A serine sits at the start of a helix, between an aspartate and a leucine, in our target, an acyl carrier protein from Opitutaceae. In this family, that serine normally bears the phosphopantetheine arm that holds growing acyl chains. Every structure and every effect on binding described here came from computer prediction, with nothing measured.

The target sequence was: MSELDTNPPPANNSASAGDDDAKIRADLRRCSPATIEAALAWRNTADASHLPAIVIGIVQRFSDPDLRPKLDAPDADNLRLIDDLGIDSLTMMEIVMLVEEVTRMSISNEELRYLRSIGDIKTFIDCKARGIPPPPPPHATPRRRPTPGIDADSAAVSLSRPSHFA

The starting minibinder, 85 residues long, was: MTKRELLDLIDEKIPRLDDLSPEVLSELAAEVRAAAGDDPDLQYLARAFEAFIYFQPPPSEGGWSPAAVENIKSRLRGVVRRLQQ

Predicted complex (target, then binder):
Amino acid sequence: MSELDTNPPPANNSASAGDDDAKIRADLRRCSPATIEAALAWRNTADASHLPAIVIGIVQRFSDPDLRPKLDAPDADNLRLIDDLGIDSLTMMEIVMLVEEVTRMSISNEELRYLRSIGDIKTFIDCKARGIPPPPPPHATPRRRPTPGIDADSAAVSLSRPSHFA
Amino acid sequence: MTKRELLDLIDEKIPRLDDLSPEVLSELAAEVRAAAGDDPDLQYLARAFEAFIYFQPPPSEGGWSPAAVENIKSRLRGVVRRLQQ
Repeated sequence: MSELDTNPPPANNSASAGDDDAKIRADLRRCSPATIEAALAWRNTADASHLPAIVIGIVQRFSDPDLRPKLDAPDADNLRLIDDLGIDSLTMMEIVMLVEEVTRMSISNEELRYLRSIGDIKTFIDCKARGIPPPPPPHATPRRRPTPGIDADSAAVSLSRPSHFA
Repeated sequence: MTKRELLDLIDEKIPRLDDLSPEVLSELAAEVRAAAGDDPDLQYLARAFEAFIYFQPPPSEGGWSPAAVENIKSRLRGVVRRLQQ
């Protein structure tokens, strides 16, 4: 009975979407249903309007329960990751990796330096989704002292691994 | 370098995490990342060292607090120990 009334046989898109949906639900299983719904909507539509809810929901999952309501407040963008939310480097890494996995974006090491508030993460992710450079808050103190082109040689000490470390 | 040898090296460095210069930490992270290939455990560890370096509060704000550093060391040690078995 039920096999007749539910779905047509899956088209190629349905099979791919089903596997992707299952992975999103697995990755976000400790997040709220609203977070999961936002992630599924982003994956299916590429509409950047869903990204803030993904960011908020993931940060909430890694936050103390008593801090979670602050992330729902209108002023949440001003919350600092370390000073207000107590996020350490391993928790930040886990947040970033989960955001990267769900959004299919990458966050470079240099970009980590500039992700200090909830607003910073939201702006960065929105810019990545739109294919534009993030706004330039770090340009106020740019790191514009590039080393000469000798860095490859200075950094090359790492290749003699085996006995080098013993 | 084998995965086990790399894990042993990482385990040796964790107690000194707050004593190593940013340059030494970056070099370690780069070595771990180069050795990681497709291994998700080693990629996790490389990213953990990178986050410790790049997410650190600036020195003008006091850097990582001593309590944060001890918590990070404890968490990293736990990860390495699980991977060594």

That serine is the target's Ser89, flanked by Asp88 and Leu90. The binder's third helix lay across the target's Met93 and Met97, its fourth helix met Asp88 and Leu90, and the loop between them reached Ile82 and its neighbours.

We began with P59A, in that loop, and L83Q, in the fourth helix. Neither original residue kept steady contact with the target. Given these changes, the expected binding was greatly diminished, and no reliable pose emerged. The contacts offered no explanation, and this round could not separate the changes.

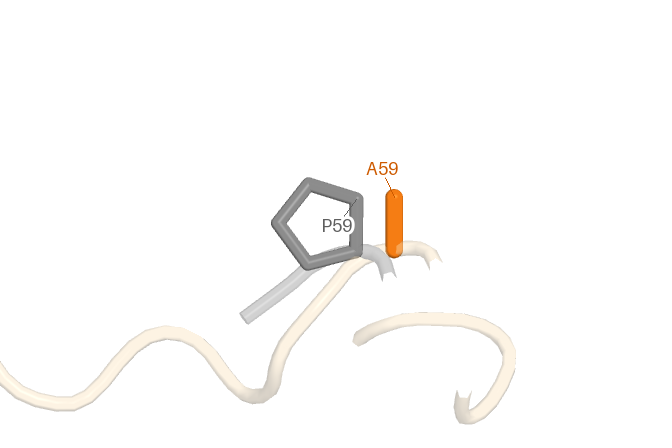
The binder's P59A change, with no target residue near enough to draw; in close-ups, old side chains are gray, new ones orange and target residues blue. In every panel, a dashed line is a polar contact in that particular model; some don't hold up in repeat predictions, and the text doesn't count them.

The second round paired E27K with R75Q. The binder's Glu27, in the second helix, had no lasting target contact. Its Arg75, in the fourth, formed salt bridges with the target's Asp88 and Glu94, hydrogen-bonded to Thr91 and rested against Leu90. Afterwards, the binder showed a large loss in predicted affinity relative to the best design so far, and could not be placed with confidence. Neutral glutamine cannot form salt bridges, a likely cost, though E27K may have contributed.

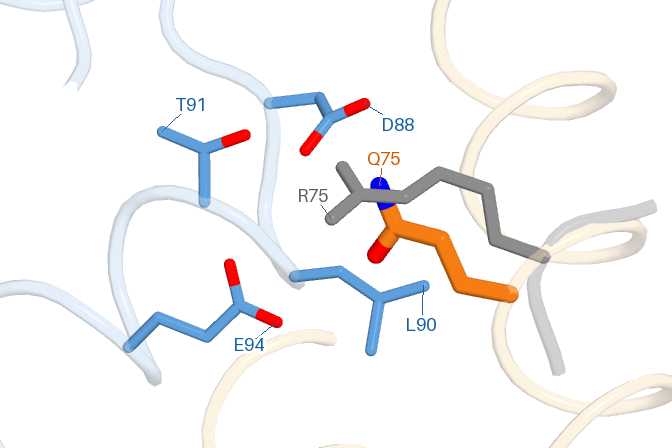
R75Q laid onto the earlier pose, with the target's Asp88, Leu90, Thr91 and Glu94.

Next came A34S and I72A. The binder's Ala34, in the second helix, made no steady contact, while Ile72, in the fourth, leaned on the target's Asp88 and Leu90. The prediction was severely impaired binding, with no dependable pose. Trimming isoleucine to alanine probably removed useful nonpolar surface, but neither change was tested alone.

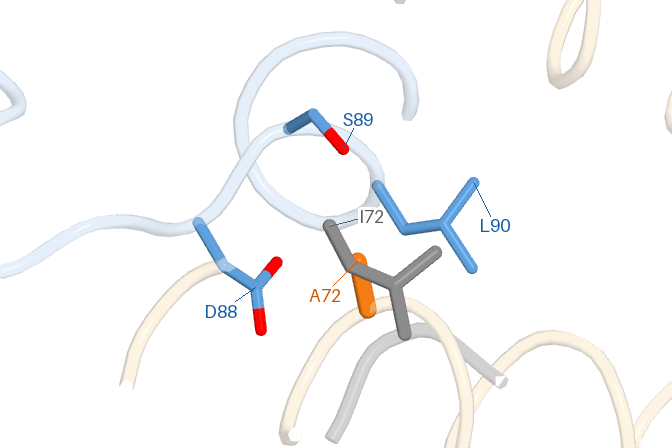
I72A with the target's Asp88, Ser89 and Leu90.

Round four tried E61P. The binder's Glu61, in the loop, sat near the target's Asp83, negative charge beside negative charge. Set against the best design so far, the variant was a far weaker binder in the model, and its position was uncertain. Proline removed the repulsion, but it also restricts the backbone, perhaps in a way this spot could not accept.

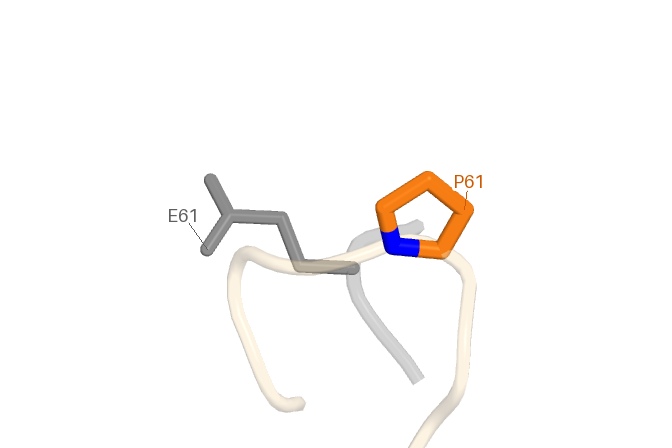
E61P laid onto the earlier pose, with no target residue close enough to draw.

Round five combined R75A and L76R in the fourth helix. The binder's Arg75 bridged the target's Asp88 and Glu94, and both it and Leu76 touched the target's Leu90. With these changes in place, the binder plausibly bound much worse, according to the prediction. No trustworthy pose remained. An arginine one position along would point elsewhere and put charge where leucine had met leucine, so either change could have hurt.

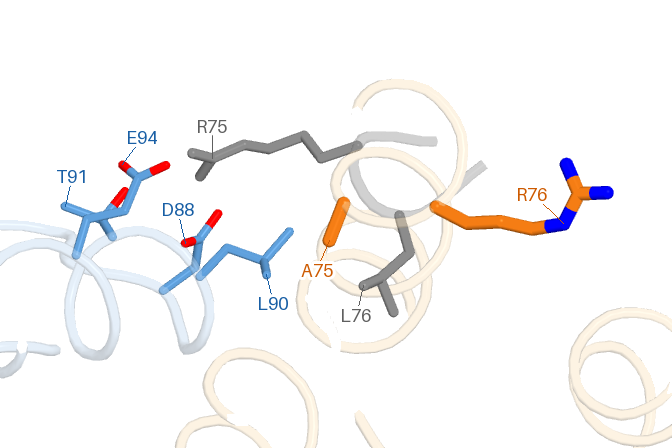
R75A and L76R laid onto the earlier pose, with the target's Asp88, Leu90, Thr91 and Glu94.

Round six took P59A alone, replacing a loop proline with no steady target contact. This binder was predicted to underperform the best design so far by a wide margin. Alanine made no lasting contact either, but the pose moved: the binder's Phe55 left the target's Leu81, Ile82 and Asp88 and picked up Leu112. The proline may have been shaping the loop that presented Phe55.

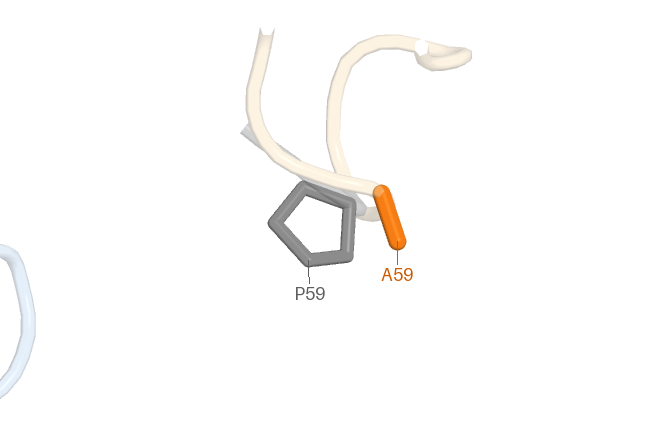
P59A, with no target residue within drawing range.

Then came W64Y. The binder's Trp64, also in the loop, covered the target's Ile82, Asp88 and Ser89. Given tyrosine, the expected binding fell sharply. The new ring only grazed Ser89. In the altered pose, the binder's Phe55 reached Ser89, while it and Tyr54 lost their backbone hydrogen bonds to the target's Arg116. Tyrosine was probably too small to cover the same patch.

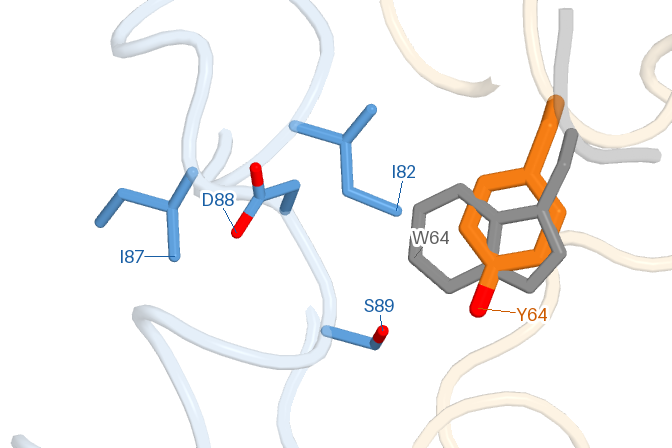
W64Y with the target's Ile82, Ile87, Asp88 and Ser89.

Round eight made the single change R75D, replacing the binder's arginine that paired with the target's Asp88 and Glu94. The binder showed a large loss in computed affinity, and no convincing pose. Aspartate would face those acidic residues with a like charge. Every replacement tried here had removed the long, positive side chain, which suggests that it mattered.

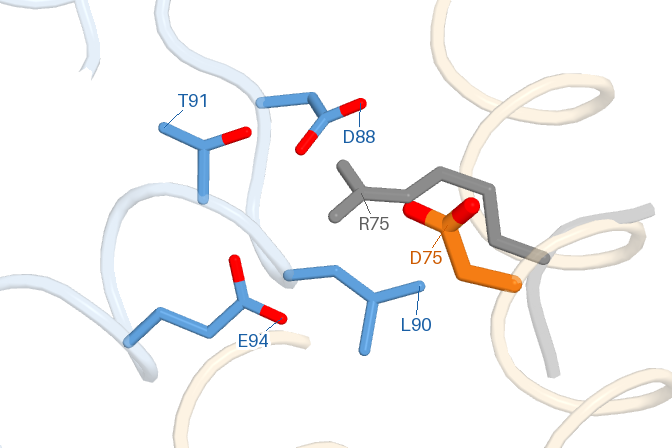
R75D laid onto the earlier pose, with the target's Asp88, Leu90, Thr91 and Glu94.

Round nine brought together P59A and S60P, at neighbouring loop positions that had no steady hold on the target. The prediction was improved binding, and this became the best design so far. The binder's Ala59 just brushed the target's Arg144, and Pro60 made no lasting contact. The pose shifted, bringing the binder's Phe55 against Ser89 and taking Glu61 away from the target's Asp83, although the backbone hydrogen bonds from Tyr54 and Phe55 to Arg116 were lost.

Since P59A alone had fared badly, S60P made the difference in this pairing, though it was never tried by itself. A proline one step along may have stiffened the loop in a more suitable shape.

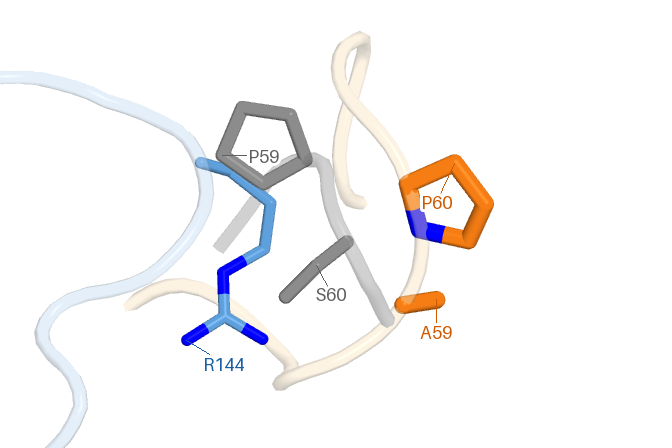
S60P and P59A, with the old binder laid onto the new pose, and the target's Arg144.

With both changes carried forward, round ten tried F55W. The binder's Phe55 sat in a largely nonpolar pocket lined by the target's Leu81, Ile82, Ile87, Asp88, Ser89, Met92 and Leu112. Set against the best design so far, the variant was a stronger binder in the model, and took its place. The pose adjusted, and tryptophan kept all those contacts while adding hydrogen bonds to the backbone of the target's Leu112 and Leu115. Its ring NH, which phenylalanine lacks, probably let it combine nonpolar packing with a polar anchor.

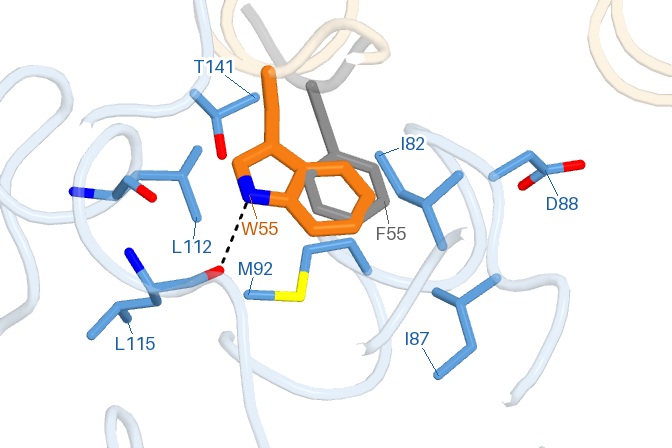
F55W with the target's Ile82, Ile87, Asp88, Met92, Leu112, Leu115 and Thr141.

On that design, round eleven made R16I and Q56E. The binder's Arg16, in an earlier loop, had no steady target contact, and Gln56 only skimmed the target's Ile82. With these in place, the prediction pointed to much worse binding. Ile16 stayed clear of the target, while Glu56 gained a salt bridge with the target's Arg144 and a backbone hydrogen bond to Arg116. The pose moved, and the binder's Pro58 came off Arg116. These contacts did not clearly explain the loss, and either change could have caused it.

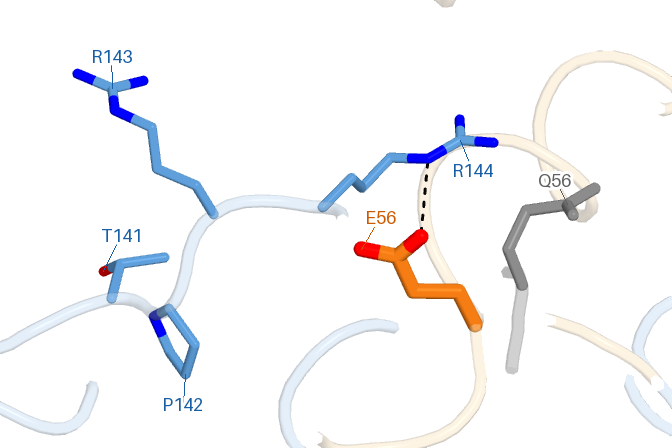
Q56E with the target's Thr141, Pro142, Arg143 and Arg144.

Round twelve was P57D, at a loop proline resting on the target's Ile82. This binder was expected to fall far short of the best design so far. Aspartate lay against the target's Arg143 and Arg145 instead. As the pose changed, the binder's Trp55 lost the target's Ile87 and Leu112, and its Ala51 lost Ser89. A more flexible, charged residue may have drawn the loop toward the arginines at the pocket's expense.

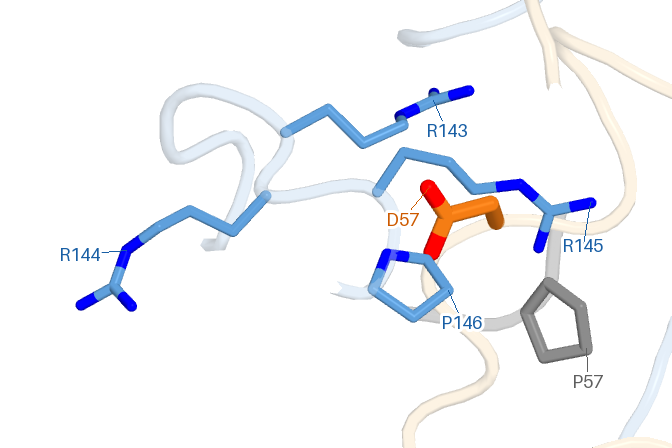
P57D, with the old binder laid onto the new pose, and the target's Arg143, Arg144, Arg145 and Pro146.

Round thirteen tried I53W in the third helix, where the binder's isoleucine made only glancing contact with the target's Arg143. Given this change, the expected binding was greatly diminished. Tryptophan merely brushed the target's Arg113, and the binder's Ala51 slipped off Ser89. The added bulk seems to have displaced the helix without finding a pocket of its own.

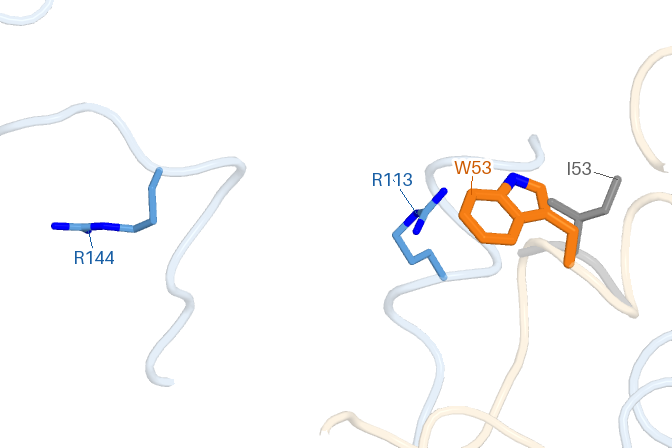
I53W with the target's Arg113 and Arg144.

Round fourteen paired M1P with W55F. The binder's first residue had no steady target contact, while Trp55 filled the pocket and bonded to the backbone of the target's Leu112 and Leu115. The binder showed a large loss in predicted affinity, and its placement became unreliable. Reverting to phenylalanine presumably gave up those hydrogen bonds. Yet Phe55 had supported a pose in round nine, so M1P may also have mattered, for reasons the contacts did not reveal.

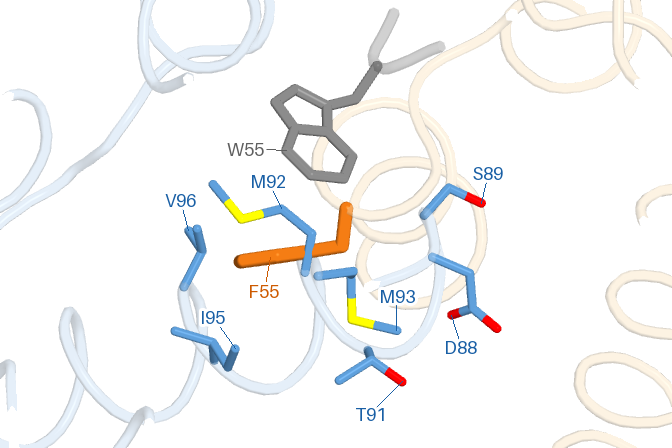
W55F laid onto the earlier pose, with the target's Asp88, Ser89, Thr91, Met92, Met93, Ile95 and Val96.

Round fifteen made L28M in the second helix, at a leucine with no persistent target contact. The prediction was essentially unaltered binding, and the change was not kept. Methionine also stayed out of the interface. In a shifted pose, the binder's Trp55 and Gln56 gained contact with the target's Arg116, while Pro58 lost it and Ala51 left Ser89. Those trades may have roughly cancelled.

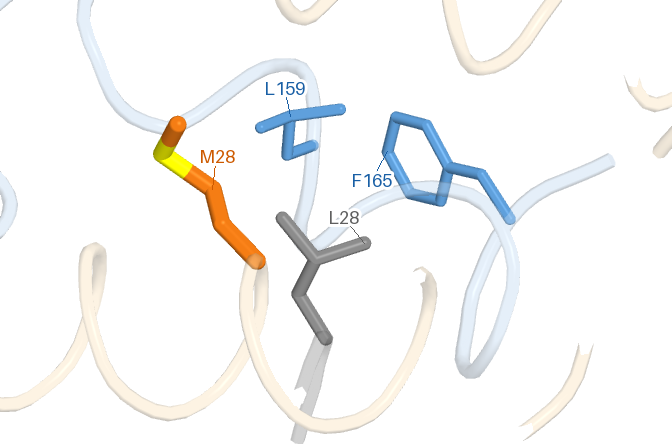
L28M with the target's Leu159 and Phe165.

The overall best was the design from round ten, carrying F55W, P59A and S60P. It was predicted to bind far better than the starting design, with a confidently modelled interface.

Its sequence was: MTKRELLDLIDEKIPRLDDLSPEVLSELAAEVRAAAGDDPDLQYLARAFEAFIYWQPPAPEGGWSPAAVENIKSRLRGVVRRLQQ

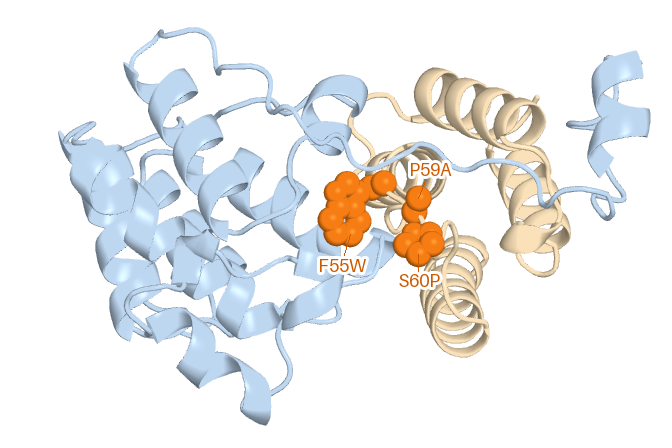
The final complex, with the target pale blue, the binder pale orange and side chains that differ from the start as orange spheres.

So what does this target want? The predictions favored tryptophan at binder position 55, filling the pocket around the target's Ile82, Ile87 and Met92 and bonding to the backbone of Leu112 and Leu115. They favored another tryptophan at 64, over the target's Ile82, Asp88 and Ser89, and arginine at 75, facing Glu94. Nonpolar Ile72 and Leu76 on the binder covered the target's Asp88 and Leu90, though neither was tested alone.

In the binder's third helix, Tyr44 and Arg47 lay over the target's Met93 and made polar contacts with Glu94 and Glu100 respectively, Ala51 fitted against Ser89, and Glu50 and Tyr54 met Asn109. None of these was varied, so their support was structural only.

In the loop, the predictions favored proline at 57 and a proline at 59 or 60, best at 60 with alanine before it. They disfavored smaller rings at 55 and 64, negative charge at 57 or 75, tryptophan at 53 and proline at 61.